# Mutational analysis of a minibinder against a putative DNA-binding protein from Bacteroidota

The surface that the binder covers on its target, a putative DNA-binding protein from Bacteroidota, is formed mainly by two helical stretches, one near the amino terminus and one in the middle of the chain. Both present a mixture of nonpolar, polar and charged side chains. All structures and binding outcomes described here are predicted by computation, and none comes from an assay.

Target sequence: MSQKVIHRIVRLDFLIRTKSTGTPKQLAKKLAISERTLYIYIAFLKQLGAVIRYCRSRNCYYYEEEGYFICGFVKSGVS

Starting design, a three-helix minibinder of 68 residues: SERRRFAEMMAVLMRVAREAVRRARENGLSKREAIALIRREVPGPGGDVAVEMFEDLWEDDEAEAAND

The two are predicted to dock like this:
Amino acid sequence: MSQKVIHRIVRLDFLIRTKSTGTPKQLAKKLAISERTLYIYIAFLKQLGAVIRYCRSRNCYYYEEEGYFICGFVKSGVS
Amino acid sequence: SERRRFAEMMAVLMRVAREAVRRARENGLSKREAIALIRREVPGPGGDVAVEMFEDLWEDDEAEAAND
């Protein structure tokens, strides 16, 4: 089934969690989306309660708080 | 939990997108008209996500129509 949007948002969550996004332009390229679509996905995650910030020195998005409110990616080892 | 909340929201948005495809087929709506329906029903970032889902479904639908 064509679930590209879900896969992109799940992957976005993973990249933010691991601080591996790069700049907004680089991240959009990694996800094969426009920068506009990326900002929509970021806004959507924030609407669901995520606190997302950008680190200028590392050039990456990251979650401000340890736990995440959005769980498209929870390791099976967490009971 | 957060995983359950996300999954529930994604399922709702996918349902909205599928409904828009079905209504467009049944009523002869253009792609643009169907997108407008989605945004009217789901304002804000969630509606824009549903539009992305709709576009993926619409692309698949056009590919199937071209084959058969």

Each mutant is made from the best design so far, called the working design, and compared with it. Mutations are always in the binder.

## Glu2Phe

Glu2, at the start of the binder's first helix, lies against target Phe69 and Ile70. Replacing it with phenylalanine brings a large predicted gain, and the mutant becomes the working design. The ring occupies a different patch, formed by target Leu45, Leu48 and Ala50, while binder Val49 and Glu52 both gain contact with target Tyr41. An aromatic ring probably suits this nonpolar patch because it can be buried without the cost of stripping water from a charge.

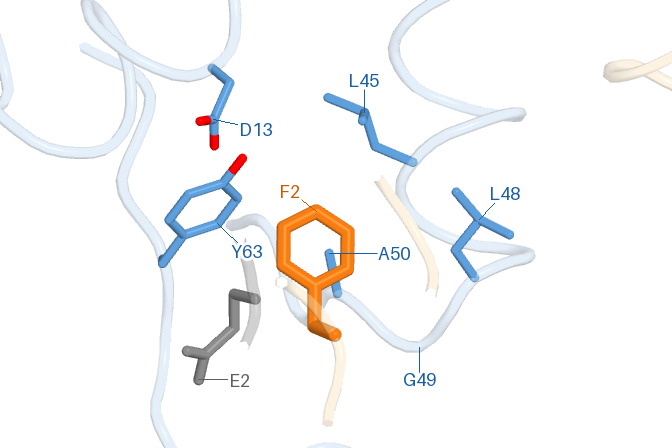
Glu2Phe, with the old binder laid onto the new pose, shows the old side chain in gray, the new in orange, and target residues including Leu45, Leu48 and Ala50 in blue. Each close-up shows one of several predicted models, with close polar atoms joined by dashes; only those that persist from model to model count as bonds in the text.

## Met10Tyr + Met53Lys

Met10, in the first helix, touches target Ile6, Ile9 and Phe44, and Met53, in the third, touches target Val5 and Ile6. The mutant is a far poorer predicted binder and is discarded. It cannot be placed reliably on the target, so its contacts are unknown. A rigid ring and a charge could each disturb this nonpolar region.

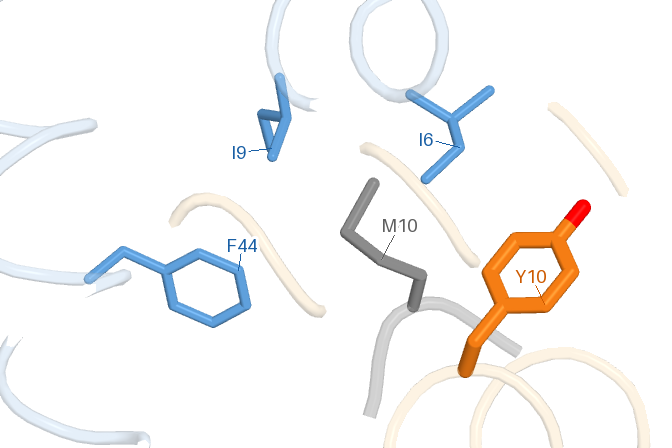
Met10Tyr is shown with target Ile6, Ile9 and Phe44.

## Arg3Tyr + Met10Ile

Arg3, in the first helix, forms a salt bridge with target Asp13 but also lies near the positive target Arg17; Met10 rests on target Ile6, Ile9 and Phe44. This pair underperforms in silico and is dropped. Tyr3 only grazes the two charged residues, and Ile10 does not reach target Ile9. Binder Phe2 also loses target Leu45, although Glu52 gains a hydrogen bond to target Thr37. The missing salt bridge, the thinner packing or both may be responsible.

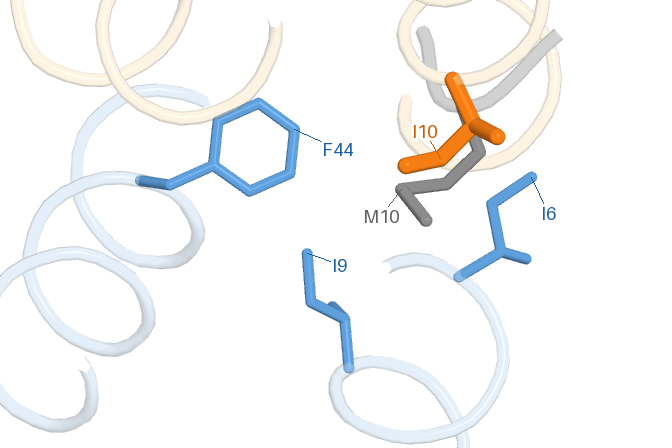
Met10Ile appears beside target Ile6, Ile9 and Phe44.

## Val49Ser + Glu52Ile

In the third helix, Val49 sits among target Ile9, Tyr41 and Phe44, while Glu52 touches target Val5 and hydrogen-bonds to target Tyr41. The predicted loss is large, and neither mutation is kept. No dependable model of the complex emerges. A plausible cause is that small, polar serine leaves the hydrophobic site of Val49 underfilled, though its effect is not isolated.

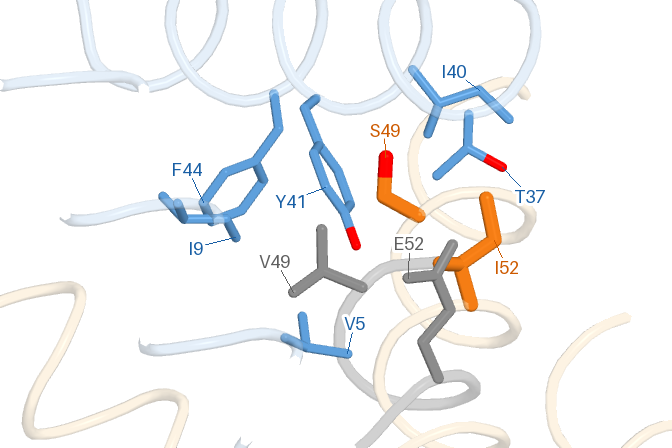
Val49Ser and Glu52Ile are drawn with target Val5, Ile9, Thr37, Ile40, Tyr41 and Phe44.

## Phe2Trp + Met14Phe

Phe2 covers target Leu45, Leu48 and Ala50, and Met14, further along the first helix, meets target Gln3 and Ile6. The mutant comes out about level in the prediction, so the working design stands. Trp2 keeps its patch and extends to target Gly49 and Tyr63, whereas Phe14 trades its partners for target Ser2. Binder Arg39 also comes near the like-charged target Arg36. These changes may offset one another, or each may matter little.

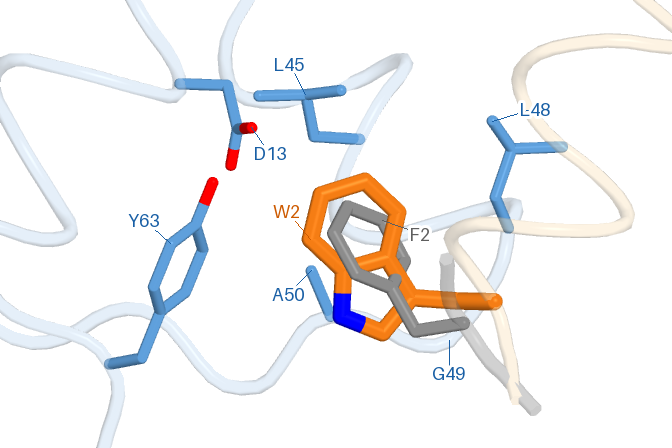
Phe2Trp is shown with target Asp13, Leu45, Leu48, Gly49, Ala50 and Tyr63.

## Phe6Met + Asp48Glu

Phe6, in the first helix, contacts target Ile9, Val10, Phe44, Leu45 and Leu48; Asp48, in the third, leans on target Ile40. The mutant is expected to be a stronger binder, and both mutations are carried forward. Met6 keeps target Val10, Leu45 and Leu48 and adds Asp13, while Glu48 stays on target Ile40.

Elsewhere, Arg3 settles against target Asp13, Leu57 reaches target Ser2, and Met14 leaves target Gln3. Glu52 loses target Val5 but hydrogen-bonds to target Thr37. Flexible methionine may let the helices seat more comfortably, but the longer acid could also contribute.

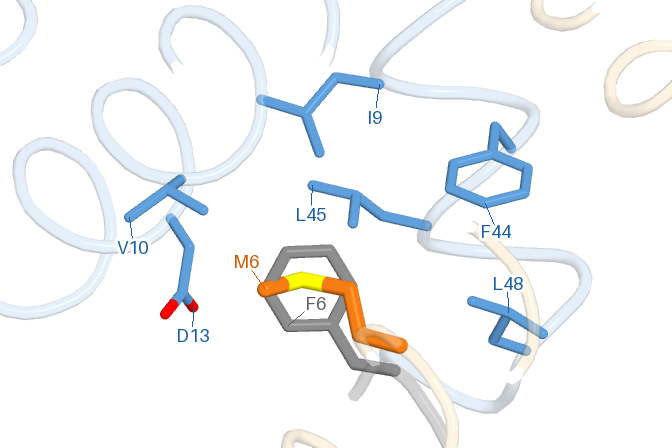
Phe6Met appears among target Ile9, Val10, Asp13, Phe44, Leu45 and Leu48.

## Asp60Glu + Ala66Arg

Late in the third helix, Asp60 touches target Met1 and hydrogen-bonds to the backbone of target Ser2, while Ala66 has no lasting partner. Predicted binding is essentially unchanged, and the pair is not adopted. Glu60 retains the hydrogen bond without the Met1 contact, and Arg66 remains free, suggesting that these peripheral changes matter little.

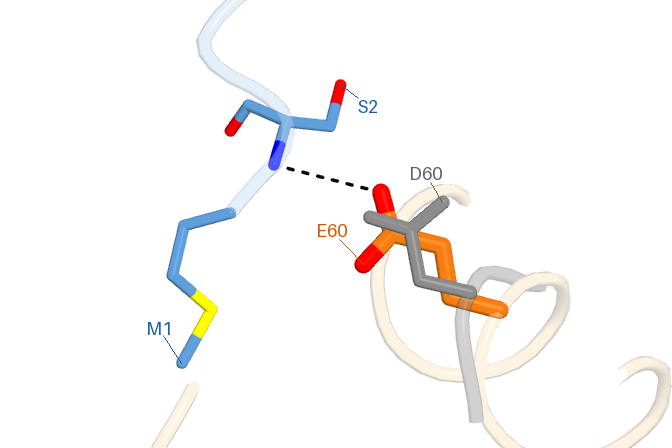
Asp60Glu is drawn beside target Met1 and Ser2.

## Met10Leu + Glu64Ala

Met10 lies against target Ile6, Ile9 and Phe44, whereas Glu64, in the third helix, makes no persistent contact. The mutant performs about equally in silico and is set aside. Leu10 keeps the same partners and Ala64 stays off the interface, so leucine appears to be an adequate nonpolar substitute.

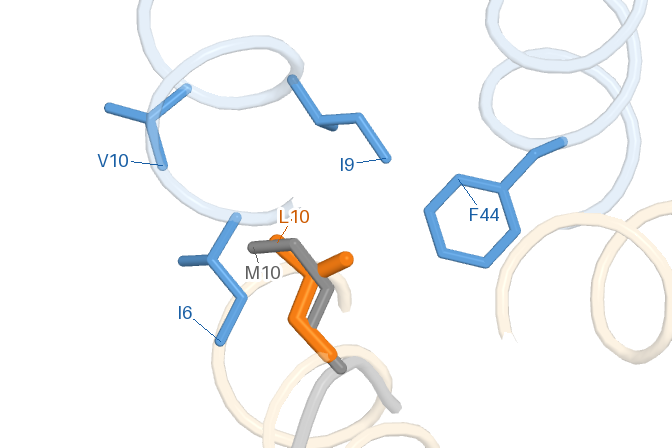
Met10Leu is shown with target Ile6, Ile9, Val10 and Phe44.

## Leu13Trp + Val49Trp

Leu13, from the first helix, and Val49, from the third, both touch target Phe44, and Val49 also meets target Ile9 and Tyr41. The double mutant comes out far behind in the prediction and is rejected. Its position on the target is unresolved. Two indole rings probably need more room than exists around target Phe44, although either alone might be enough to cause the loss.

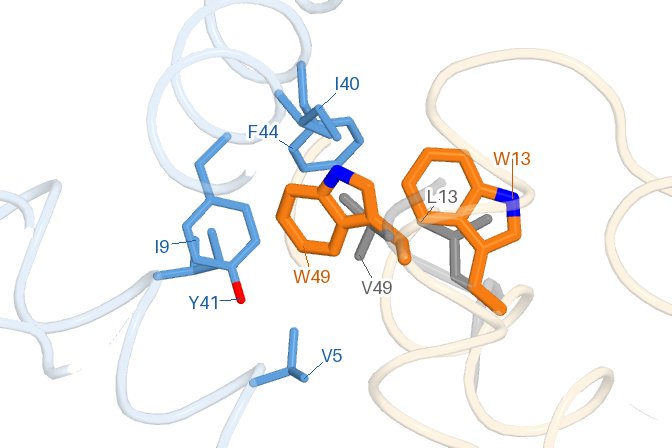
Leu13Trp and Val49Trp appear with target Val5, Ile9, Ile40, Tyr41 and Phe44.

## Arg40Gln

Arg40 belongs to the binder's second helix and has no stable contact with the target. Glutamine yields neither a predicted gain nor a loss, and arginine is retained. Gln40 is equally uninvolved, which probably explains why removing the charge has so little effect.

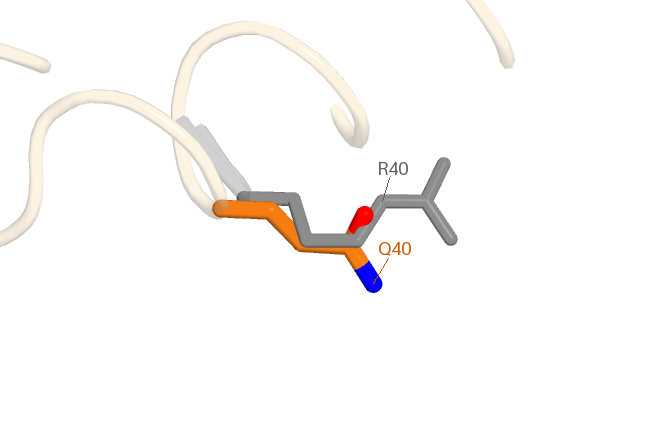
Arg40Gln is shown with no target residue near enough to draw.

## Met10Leu

Here Met10, the neighbor of target Ile6, Ile9 and Phe44, becomes leucine with no accompanying mutation. The result is a comparable predicted binder, and the working design keeps methionine. Leu10 again preserves those contacts, which argues that Glu64Ala was not masking an effect in the earlier pair.

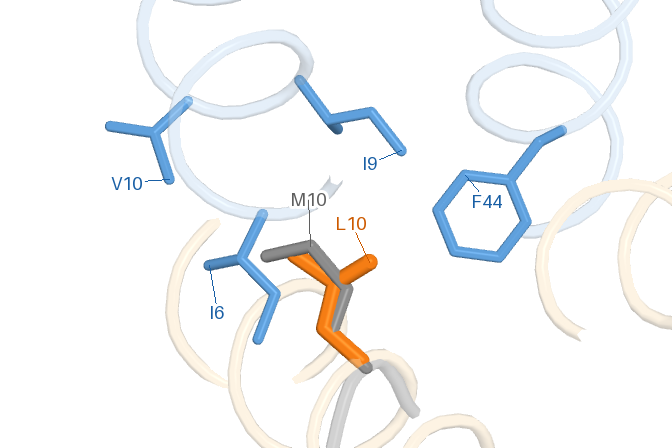
Met10Leu is drawn among target Ile6, Ile9, Val10 and Phe44.

## Glu52Leu + Asp60Glu

Glu52 hydrogen-bonds to target Thr37 and Tyr41, and Asp60 engages target Met1 and the backbone of Ser2. The mutant outperforms the working design in silico and replaces it. Leu52 only brushes target Val5, Thr37, Ile40 and Tyr41, and Glu60 has no lasting contact. Binder Gly46 gains a backbone hydrogen bond to target Gln47, Met14 regains target Gln3, and Leu57 leaves target Ser2.

The contacts of the mutated residues do not explain the gain. Possibly the hydrogen bonds of Glu52 did not repay the cost of partly burying its charge. The earlier neutral result with Asp60Glu points toward Leu52 but does not isolate it.

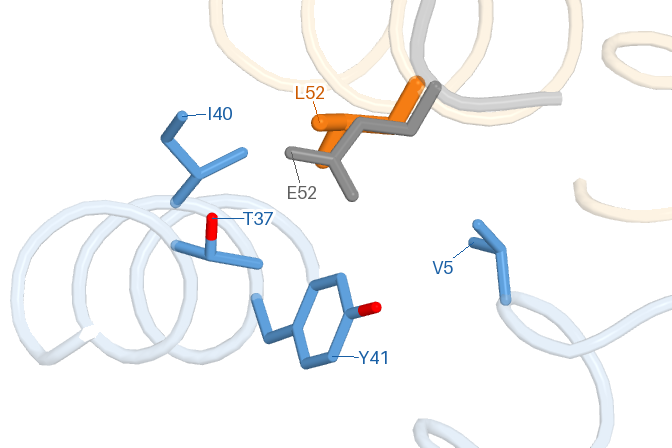
Glu52Leu appears beside target Val5, Thr37, Ile40 and Tyr41.

## Met10Tyr + Pro45Phe

Met10 contacts target Ile6, Ile9 and Phe44, and Pro45, at the start of the third helix, rests on target Ala43, Phe44 and Gln47. The mutant is expected to be a much weaker binder and is discarded. Tyr10 exchanges target Phe44 for Val10. Phe45 touches target Tyr39, Ala43 and Phe44 and makes a backbone hydrogen bond to target Gln47, while Gly46 loses its own. Both mutants containing Tyr10 fare badly, which casts suspicion on that ring, but removing proline may also reshape the start of the helix.

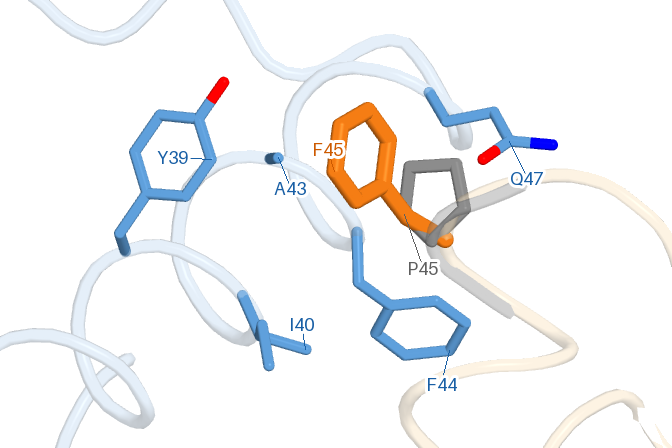
Pro45Phe is shown with target Tyr39, Ile40, Ala43, Phe44 and Gln47.

## Val49Ile

In the working design, Val49 touches target Ile9 and Phe44. Isoleucine leaves the prediction about where it was and is not taken up. Ile49 adds target Tyr41, and binder Glu60 reaches target Met1. The site seems to accommodate one extra carbon without rewarding it.

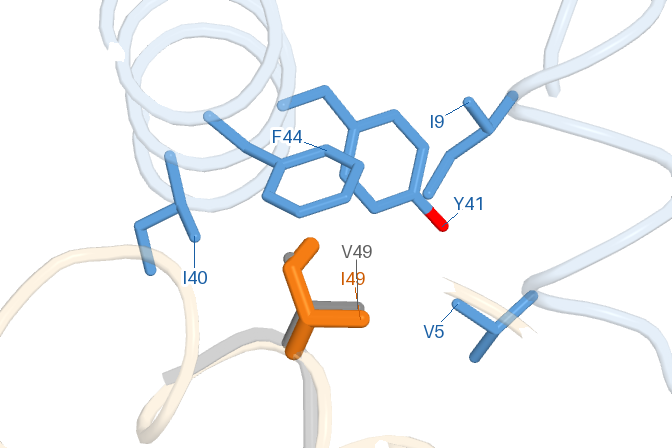
Val49Ile is drawn with target Val5, Ile9, Ile40, Tyr41 and Phe44.

## Pro45Lys + Leu52Met

Pro45 meets target Ala43, Phe44 and Gln47, while Leu52 skims target Val5, Thr37, Ile40 and Tyr41. A predicted loss follows, and the working design is unchanged. Lys45 keeps proline's partners and Met52 sits more closely against target Thr37, Ile40 and Tyr41. However, Gly46 loses its hydrogen bond to target Gln47, and Glu48 leaves target Ile40. That bond disappears in both mutants that replace Pro45, suggesting that proline holds the neighboring backbone in position.

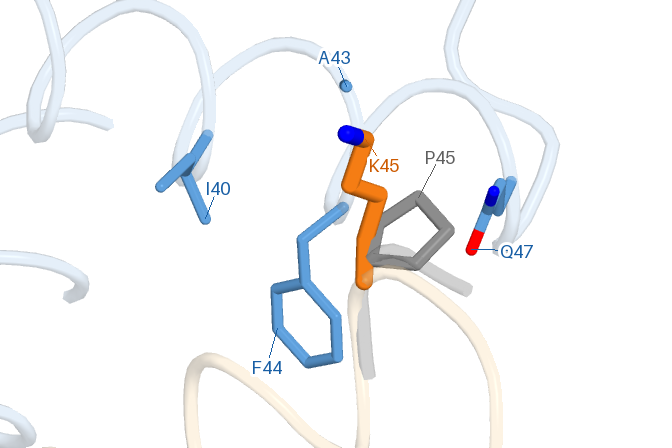
Pro45Lys appears with target Ile40, Ala43, Phe44 and Gln47.

## Met10Arg

Arginine replaces the methionine that spans target Ile6, Ile9 and Phe44. The mutant is a poorer predicted binder and is dropped. Arg10 no longer touches target Phe44, Val49 loses target Ile9, and Met53 loses target Ile6. A charged group that favors water probably loosens the surrounding hydrophobic cluster.

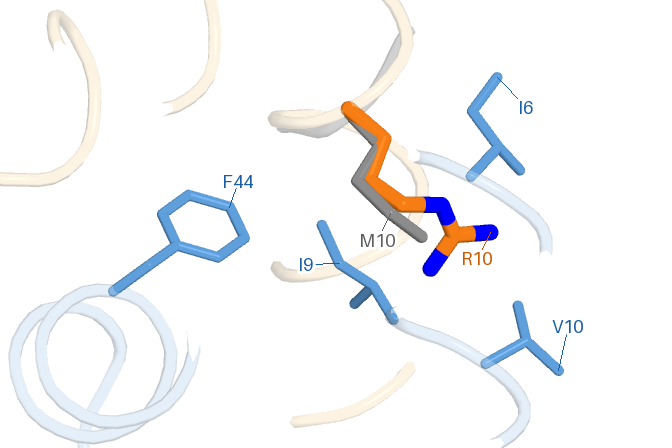
Met10Arg is shown among target Ile6, Ile9, Val10 and Phe44.

## Arg5Gln + Leu52Ile

Arg5, in the first helix, hydrogen-bonds to the backbone of target Leu48, and Leu52 lightly touches target Val5, Thr37, Ile40 and Tyr41. The two designs are roughly tied in silico, so neither mutation is kept. Gln5 scarcely reaches target Leu48, while Ile52 settles against target Val5, Ile40 and Tyr41. Binder Val49 and Glu60 gain target Tyr41 and Ser2 respectively, but Met14 loses target Gln3 and Met53 loses target Ile6. Gains and losses may balance. The tolerance of Ile52 here also makes serine the likelier cause of the loss with Val49Ser + Glu52Ile.

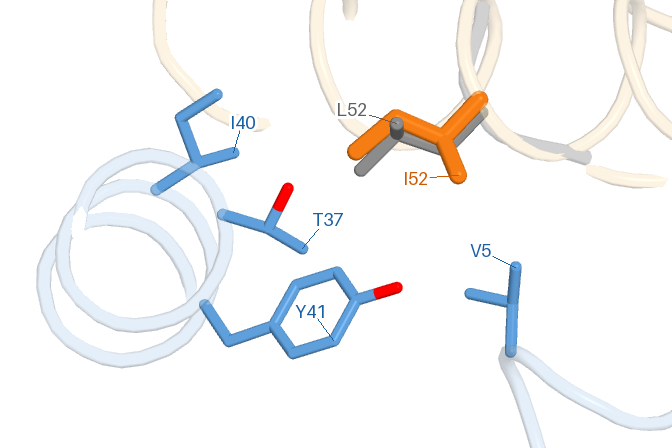
Leu52Ile is drawn beside target Val5, Thr37, Ile40 and Tyr41.

## Arg5His + Leu52Met

Arg5, bonded to the backbone of target Leu48, now becomes histidine, and Leu52, loosely set near target Thr37 and Tyr41, becomes methionine. Expected binding hardly changes, and the working design stays. His5 rests against target Leu48 without the hydrogen bond, Met52 contacts target Thr37, Ile40 and Tyr41, and binder Met9 loses target Phe44. Since Met52 is tolerated here, lysine is the more probable source of the loss with Pro45Lys + Leu52Met.

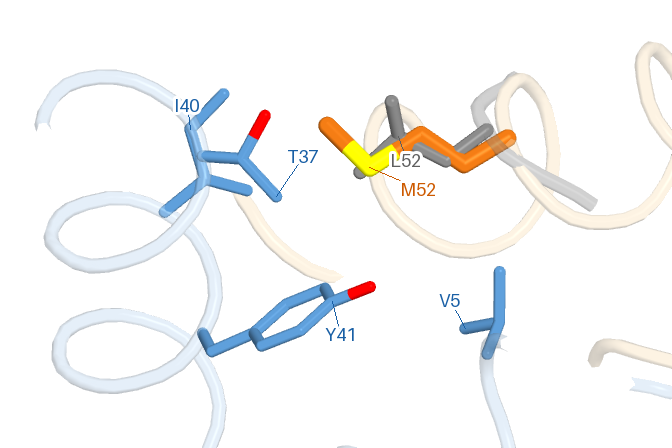
Leu52Met appears with target Val5, Thr37, Ile40 and Tyr41.

## The final design

The best design overall is Glu2Phe + Phe6Met + Asp48Glu + Glu52Leu + Asp60Glu. It is a far better predicted binder than the starting design, and its interface is modelled with confidence.

Final sequence: SFRRRMAEMMAVLMRVAREAVRRARENGLSKREAIALIRREVPGPGGEVAVLMFEDLWEEDEAEAAND

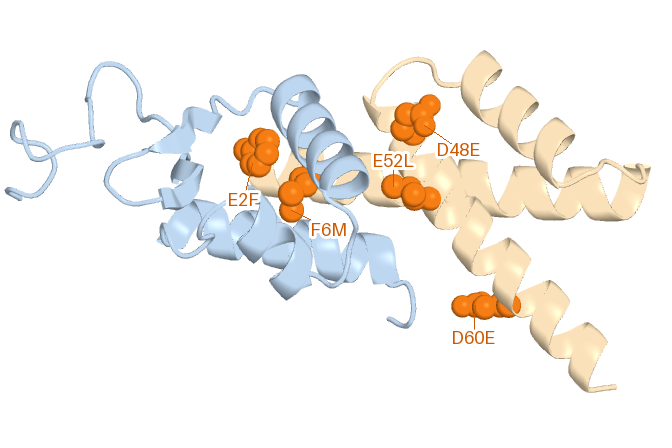
The whole final complex shows the target in pale blue and the binder in pale orange, with side chains that differ from the start as orange spheres.

## What the target wants from a binder

The predictions favor medium-sized nonpolar side chains over target Ile6, Ile9 and Phe44, supplied by binder positions 10, 13, 49 and 53. Methionine or leucine serves at 10, and valine or isoleucine at 49. An aromatic residue at binder position 2, covering target Leu45, Leu48 and Ala50, gives the clearest single predicted gain. Methionine at 6 is favored together with glutamate at 48.

Around this core, the predictions favor a nonpolar residue at binder position 52, where leucine, isoleucine and methionine all appear acceptable, though each was tested only in combination. They also support keeping Arg3 opposite target Asp13, and Pro45 beside the backbone hydrogen bond from Gly46 to target Gln47. Binder positions 5, 40, 60, 64 and 66 tolerate the substitutions tried.

The predictions disfavor a positive charge at position 10. On the less direct evidence of paired mutations, they also argue against tyrosine or isoleucine at 10, lysine at 53, serine at 49, and tryptophan at 13 and 49, changes that probably crowd the hydrophobic core, underfill it or bring polar groups into it.